# A minibinder for the cyclophilin-type domain of CWC27

The binder covered two neighbouring patches on the cyclophilin-type domain of the peptidyl-prolyl isomerase CWC27 from Eremothecium gossypii: a loop rich in arginine, and a helix presenting both nonpolar and polar side chains. All structures here were predicted, and every verdict on binding came from scoring those modelled interfaces, not from measurement.

Target sequence: ASGKCVLYTTKGELQIELWAKECPKTVRSFLQSIQDGKWDGIVLGKVAEDAVWAPAGLCACSAEINGRLRFNRRGLVGMAPGQDQPFFTLASRGELDGRAVVFGTLVGQSVYRLMEIAQGEVGDDGKTFVYPAEVRRAEVTIPYFDG

Starting binder, 89 residues: NLLRELIRVLRELERRLRRYQRRGYVTDRDYDRFDRRQFRAFQLIHRLLRRARASGAGGAAIARIQALKDIFLTIGLNYDEVPDEQDNQ

The two are predicted to dock like this:
Amino acid sequence: ASGKCVLYTTKGELQIELWAKECPKTVRSFLQSIQDGKWDGIVLGKVAEDAVWAPAGLCACSAEINGRLRFNRRGLVGMAPGQDQPFFTLASRGELDGRAVVFGTLVGQSVYRLMEIAQGEVGDDGKTFVYPAEVRRAEVTIPYFDG
Amino acid sequence: NLLRELIRVLRELERRLRRYQRRGYVTDRDYDRFDRRQFRAFQLIHRLLRRARASGAGGAAIARIQALKDIFLTIGLNYDEVPDEQDNQ
């Protein structure tokens, strides 16, 4: 069973499936942050290291590294243990396997929307978007916390 | 020509997808190869639309590019439904 949520952004909806059985603590923290309104008004403000980043301080990542869940494609949702800054992959990131937790994936047309976000104009540092996508609000659609 | 390249890349993506669907799973190597070609198709669509709008292209030209984008999006949706090799057991 999977948790599900939607980020309603200025560039369209990002629909996310979350692997609650494999990463229960991280998924719980991620979904709680949505229910607490912490994603309302944030920006997806940075592209770096083949990823688009949400701000720091949103949620917590437990050390729930699972050998079956790998950073093997675009559109994965990840975070490093002990960190509080989720990211969305733009390519495979095999170097992160065993070092960061992949706990969900974008689904449907959301991957295309991620690619559009990632093509946005960046400033002088080559990674901070001049006109970032803003998350207007977020919604938990399927709260899977029971194993 | 960008349009011909886009059609060729979309046909390649469709052939790969049909293979994954028949087999019933996607491997790590398949993800890597598909994602690169998918990104190329995305770039071609983006460039073609930008060029057509900047040049004042007629509605038929833009509609053709949009039809190819719809095919691209459908391929992506079906690709997402094919299980990872590990999930297929």

The binder's helix 2 spanned both patches. Its helix 3 lay against the target's Gly108 and Tyr112, and the loop after it reached the target's Arg68, Arg70 and Asn72. Each variant was built on, and compared with, the working design, meaning the best one up to that point.

## The binder's final loop and helix 2

D84Q, in the binder's final loop, was predicted to weaken binding greatly. Asp84 had hydrogen-bonded to the target's Asn72, and the variant had no reliable docked arrangement. Glutamine is longer and uncharged, and its extra reach may have suited this spot poorly.

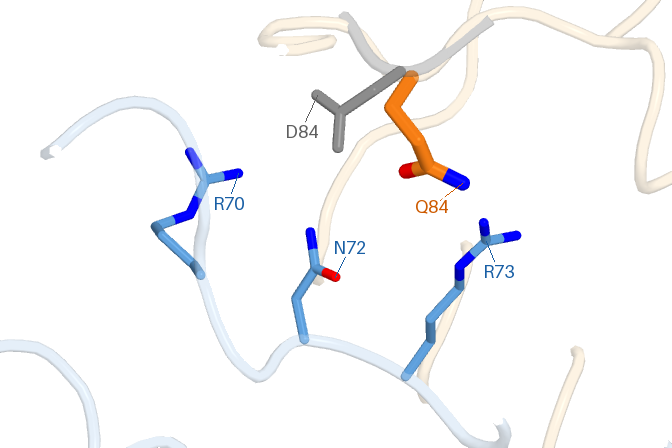
D84Q laid onto the earlier design's pose near Arg70, Asn72 and Arg73, with the old side chain gray, the new one orange and target residues blue. In every panel, a dashed line is a polar contact in that particular model; the text counts only contacts that most of the models share.

With D35Y in helix 2 and L77G in helix 3, predicted affinity decreased sharply. The binder's Asp35 had exchanged backbone hydrogen bonds with the target's Arg74, and Leu77 had rested against the target's Gly108. No dependable complex emerged. Either the bulky tyrosine or the loss of leucine's packing could have been responsible.

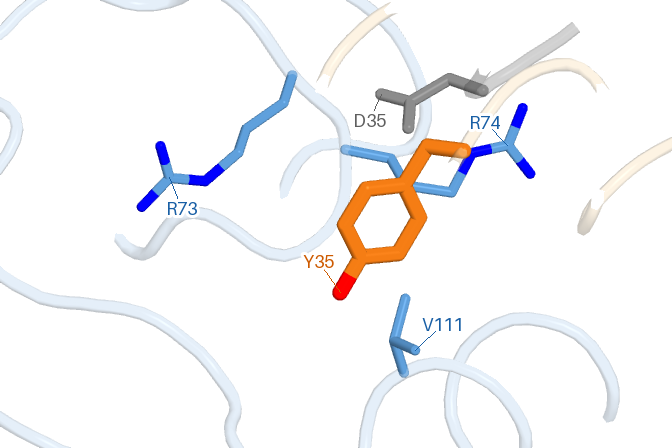
D35Y with the target's Arg73, Arg74 and Val111.

D35E and F42D, both in helix 2, were strongly disfavored by the calculation, and the binder's placement became uncertain. Glutamate lengthened the acid at the target's Arg74. Aspartate replaced a ring that had covered the target's Tyr112, Met115, Glu116 and Gln119, plausibly trading nonpolar contact for repulsion from Glu116.

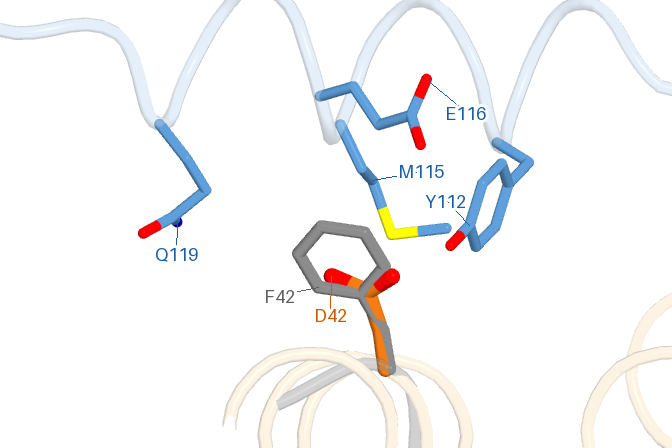
F42D laid onto the earlier pose beside the target's Tyr112, Met115, Glu116 and Gln119.

The helix 2 pair D28P and D32F was far inferior by the score. The binder's Asp28 had formed a salt bridge with the target's Arg70 and a hydrogen bond with Asn72, while Asp32 only grazed the target's Ser92. The variant could not be placed reliably. Proline can supply neither of Asp28's bonds and may distort a helix, though the added phenylalanine could also have contributed.

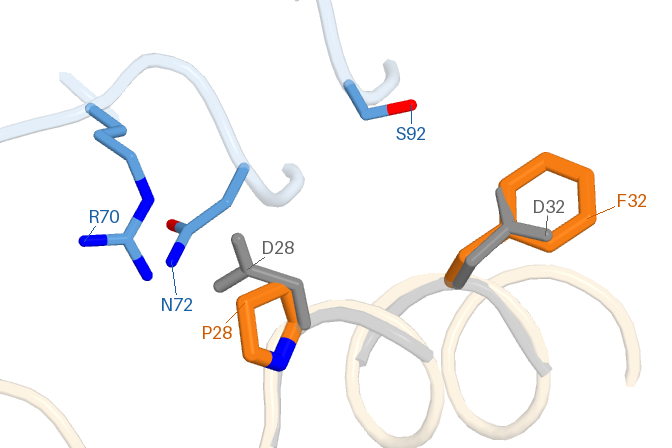
D28P and D32F laid onto the earlier pose near the target's Arg70, Asn72 and Ser92.

In the final loop, D84M with D87N was predicted to be very damaging. The binder's Asp84 had bonded to the target's Asn72, and Asp87 had paired with the target's Arg68. No trustworthy arrangement remained, perhaps because methionine is a poor hydrogen-bond partner and asparagine cannot form a salt bridge.

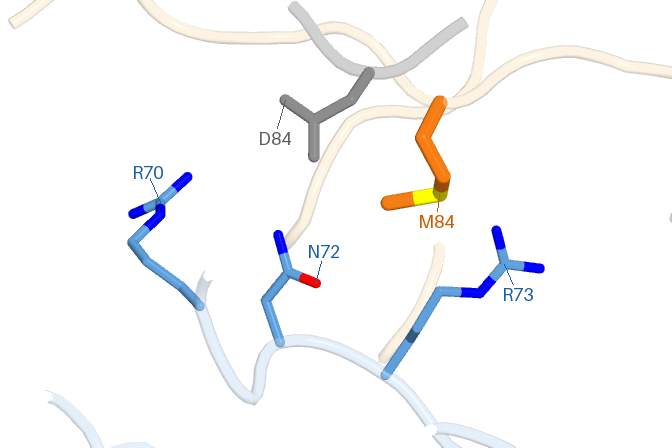
D84M with the target's Arg70, Asn72 and Arg73.

## Helix 3 and the middle of helix 2

L73Y, in helix 3, was predicted to strengthen binding. Leucine had lain against the target's Tyr112. Tyrosine kept that contact and also packed against and hydrogen-bonded to the target's Gln109, so a larger side chain with a polar tip seemed to suit the site. Elsewhere, the binder's Asp35 gained a salt bridge with the target's Arg74 and Gln38 a hydrogen bond to Tyr112, while Phe42 and Lys69 stopped packing on that ring. The variant became the working design.

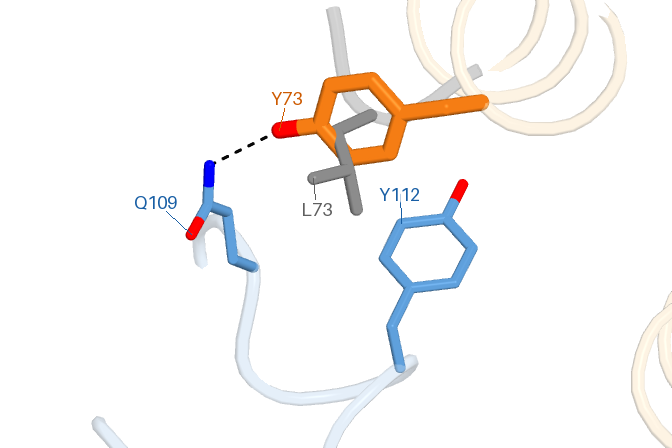
L73Y with the target's Gln109 and Tyr112.

D28W and Q38L, in helix 2, brought a large decrease in predicted affinity. Tryptophan still lay against the target's Asn72 but lacked Asp28's hydrogen bond to it and salt bridge with Arg70. Gln38 had bonded to the target's Arg74 and Tyr112, whereas leucine merely brushed Arg74 and Met115. New bonds from the binder's His46 and Lys69 to the target's Glu116 apparently did not compensate.

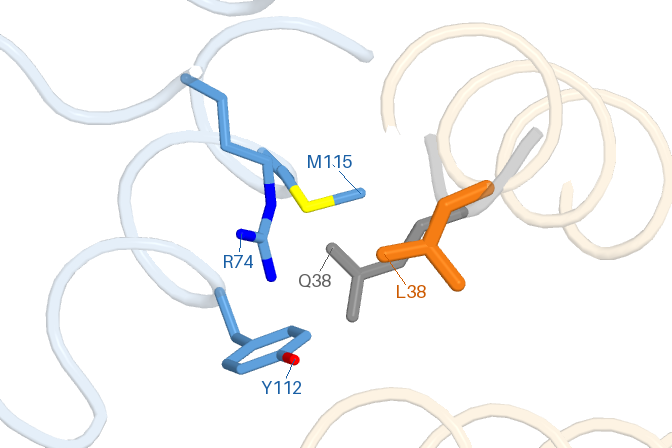
Q38L with the target's Arg74, Tyr112 and Met115.

The calculation heavily disfavored D32L with H46T, also in helix 2. In the working design, Asp32 hydrogen-bonded to the target's Ser92 and His46 to the target's Gln119. Leucine has no polar group and threonine may have been too short, and the variant found no credible docking position.

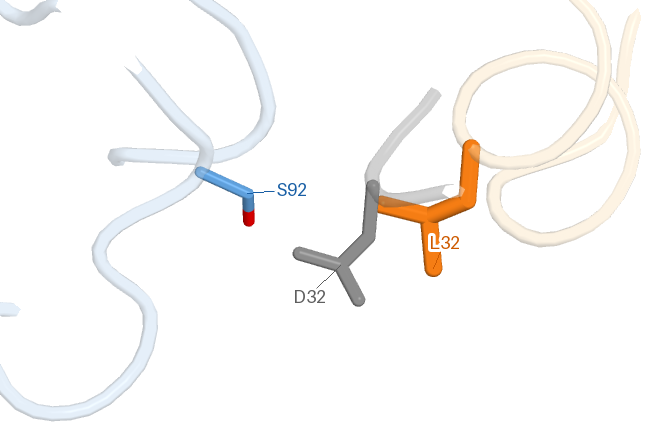
D32L with the target's Ser92.

Q38M and F39H, neighbours in helix 2, were predicted to weaken binding severely. Methionine removed the amide that had bonded to the target's Arg74 and Tyr112. Histidine put a more polar ring where phenylalanine had touched the target's Met115 and Ala118. The modelled complex was too uncertain to show which mattered more.

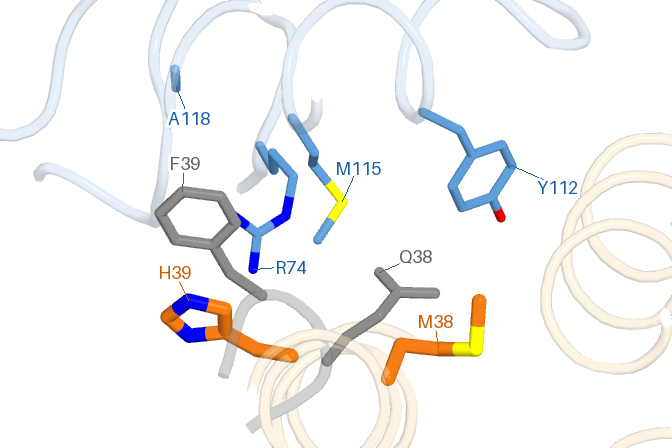
Q38M and F39H with the target's Arg74, Tyr112, Met115 and Ala118.

Combining Q38V in helix 2 with Y73Q in helix 3 gave a variant far inferior by the score. Valine could not reproduce Gln38's hydrogen bonds, and glutamine lacked the ring that Tyr73 had set against the target's Gln109 and Tyr112. No reliable placement was obtained.

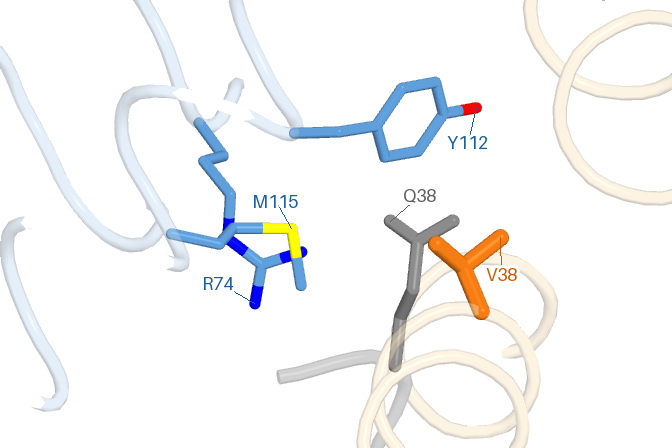
Q38V with the target's Arg74, Tyr112 and Met115.

## Contacts along the target's helix and its approach

D80Q in helix 3, with Q86A in the final loop, was predicted to be advantageous. Asp80 had formed a salt bridge with the target's Arg74. Glutamine instead lay against the target's Gly108 and hydrogen-bonded to its backbone, which glycine leaves accessible. Alanine gave up Gln86's bond to the target's Arg70, and the binder's Asp35 lost its salt bridge with Arg74 but regained a backbone bond to it. The Gly108 contact was a plausible source of the gain, although neither change was tested alone. Both were carried forward.

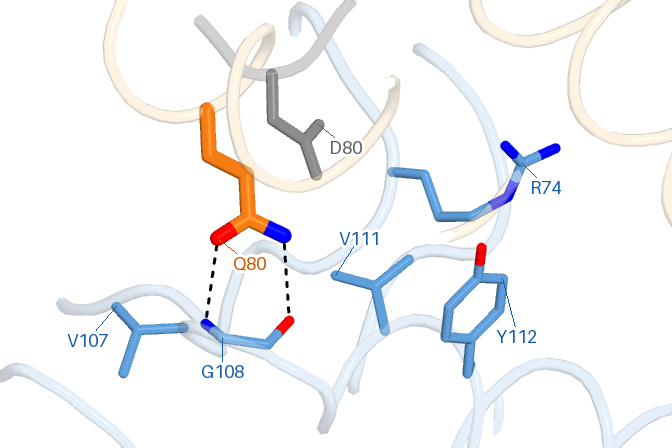
D80Q with the target's Arg74, Val107, Gly108, Val111 and Tyr112.

F39W in helix 2 and D84N in the final loop were predicted to be tolerated, with essentially no net change. Tryptophan kept phenylalanine's contact with the target's Met115 and also reached Arg74. Asp84 had by now paired with the target's Arg70 and Arg73 as well as bonding to Asn72, and asparagine made none of these bonds. Either the effects offset each other, or aspartate's size mattered more than its charge. The working design was retained.

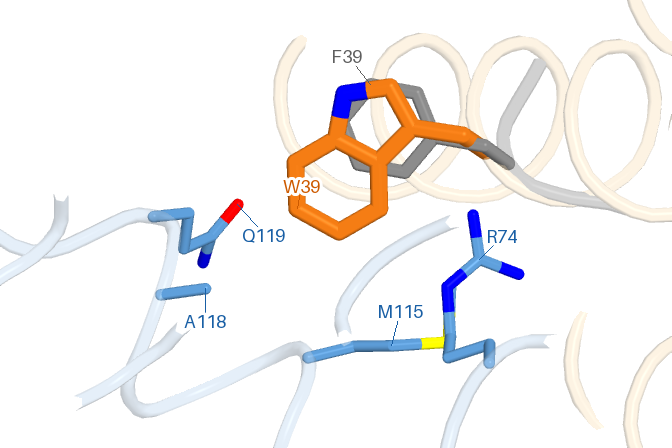
F39W with the target's Arg74, Met115, Ala118 and Gln119.

Predicted affinity increased with F39L and H46R, both in helix 2. Leucine preserved the contact with the target's Met115, suggesting that a ring was unnecessary. His46 had most recently hydrogen-bonded to the target's Glu116, and the longer, positive arginine formed a salt bridge there while lying along Gln119. That charge pairing may explain the gain, though it was not isolated. The pair entered the working design.

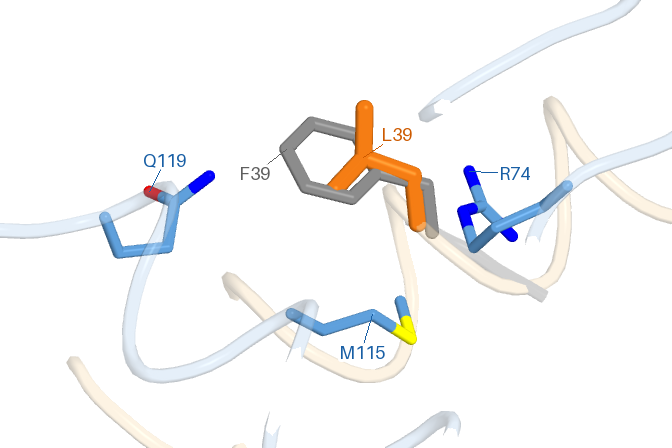
F39L with the target's Arg74, Met115 and Gln119.

## The periphery and the face toward the arginine loop

R51A in helix 2 with Y79H in helix 3 left predicted affinity about where it was. Neither position touched the target consistently, before or after, which probably explains the indifference. The binder's Asp35 picked up a salt bridge with the target's Arg74, but the changes were not kept.

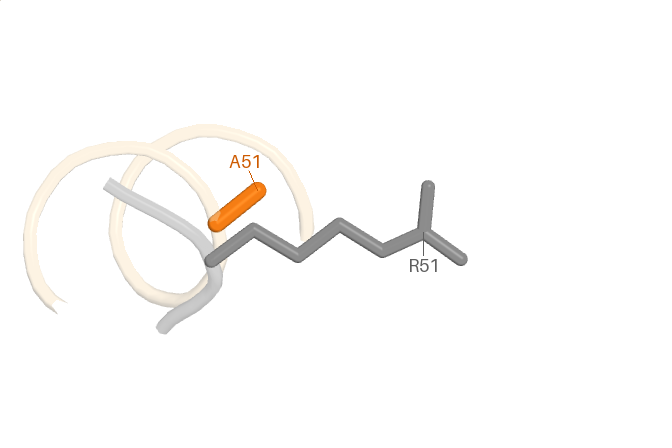
R51A, with no target residue near enough to be drawn.

Y31F and D35E, in helix 2, were disfavored by the calculation. Phenylalanine still lay against the target's Asn72 and Arg73, and glutamate retained the backbone bonds with Arg74, so local contacts offered little explanation. Several bonds elsewhere disappeared, including those from the binder's Asp32 to the target's Ser92 and from Asp84 to the target's Arg73, perhaps reflecting a small shift of the binder.

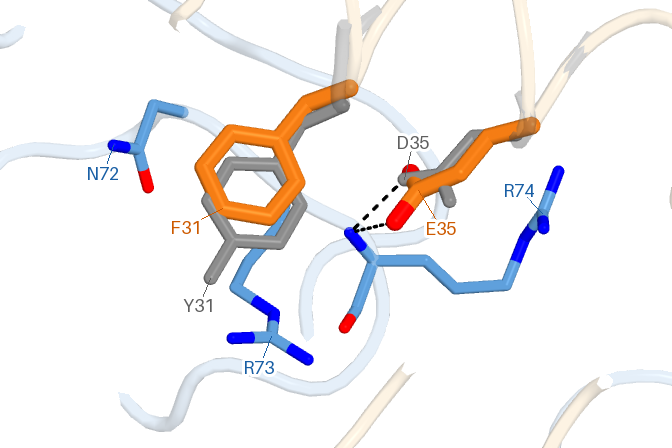
Y31F and D35E with the target's Asn72, Arg73 and Arg74.

The helix 2 changes Q38S and L39R were predicted to be highly damaging. Serine lost Gln38's bond to the target's Arg74. Arginine abandoned leucine's contact with the target's Met115 and bonded to the backbone of Leu90, placing a positive charge close to Arg74. Repulsion there may also explain why the binder's Asp35 lost its backbone bonds with Arg74, despite gaining a salt bridge.

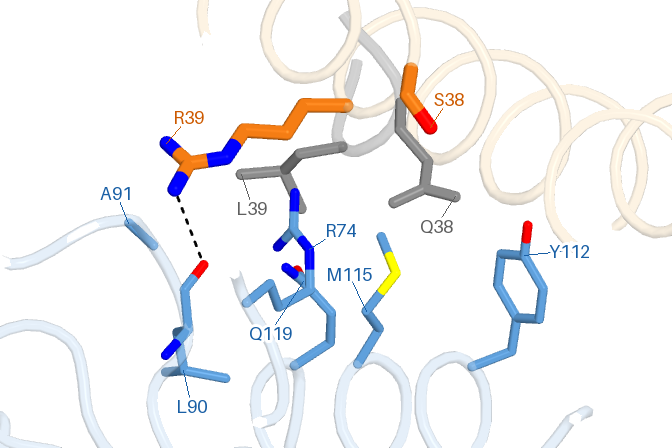
Q38S and L39R with the target's Arg74, Leu90, Tyr112 and Met115.

For D28T in helix 2 with D84P in the final loop, predicted affinity decreased steeply. Both aspartates had bonded to the target's Arg70 and Asn72, and Asp84 to Arg73 too. Threonine only skimmed Asn72 and proline made no lasting contact, which likely left this end of the interface poorly anchored.

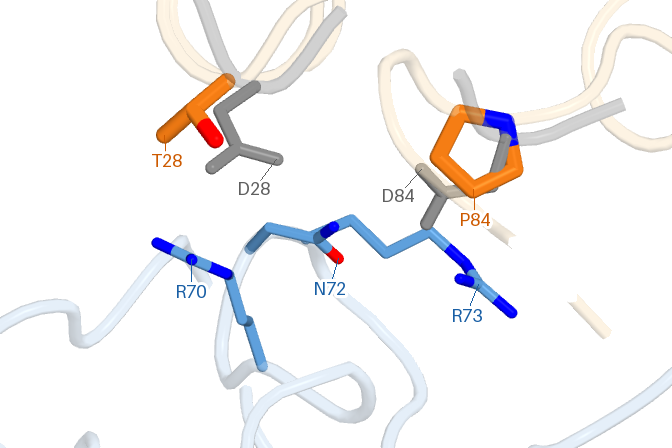
D28T and D84P with the target's Arg70, Asn72 and Arg73.

Y31M in helix 2 with the reversion Y73L in helix 3 was inferior by the score. Methionine still touched the target's Asn72 and Arg73, and leucine packed against the target's Gln109 and Tyr112. However, the backbone bonds from binder positions 72 and 73 to Tyr112 were lost, as were the salt bridges from Arg46 to the target's Glu116 and from Asp84 to the target's Arg73. The result agreed with the earlier preference for Tyr73, though Y31M may have shared the cost.

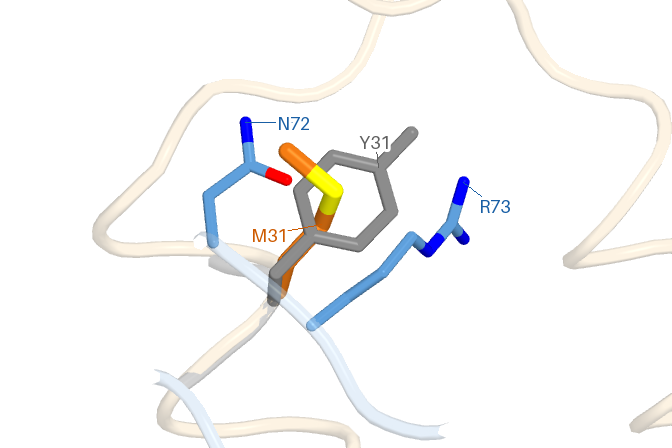
Y31M with the target's Asn72 and Arg73.

## The whole interface

The best design carried F39L, H46R, L73Y, D80Q and Q86A. It was far superior to the start by the score, and its interface was predicted with confidence.

Final binder: NLLRELIRVLRELERRLRRYQRRGYVTDRDYDRFDRRQLRAFQLIRRLLRRARASGAGGAAIARIQALKDIFYTIGLNYQEVPDEADNQ

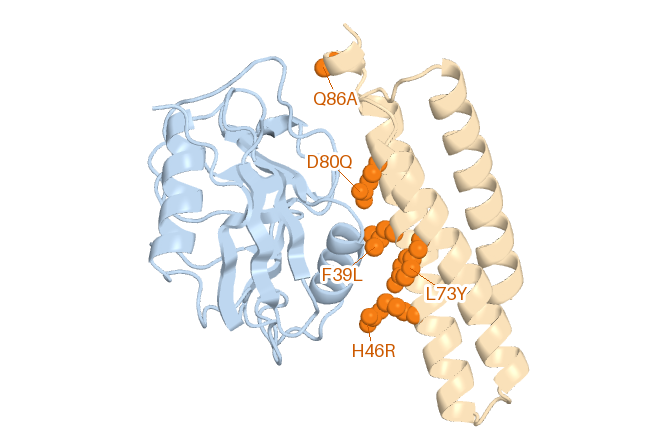
The final complex, with the target pale blue, the binder pale orange and side chains that differ from the start as orange spheres.

At the target's arginine loop, the predictions favored short acidic side chains: binder Asp28 and Asp84 at Arg70 and Asn72, and Asp35 at Arg74. They also favored keeping binder Tyr31 against the target's Asn72 and Arg73, Gln38 bonded to Arg74, and Asp32 bonded to Ser92. Most of this evidence came from paired changes, so individual contributions remain uncertain.

Along the target's helix, the predictions favored nonpolar side chains at binder positions 39 and 42 over Met115, and the rings of Phe72 and Tyr73 against Tyr112. The preferred design flanked these with Arg46 opposite the target's Glu116, and with Leu77 and the neutral amide of Gln80 at the target's Gly108.

The calculations argued against a positive charge at binder position 39 near the target's Arg74, an acid at position 42 near the target's Glu116, and the loss of Gln38's amide. They also argued against replacing Asp28, or putting a longer residue or proline at position 84, where asparagine was the only substitute seen in a tolerated variant.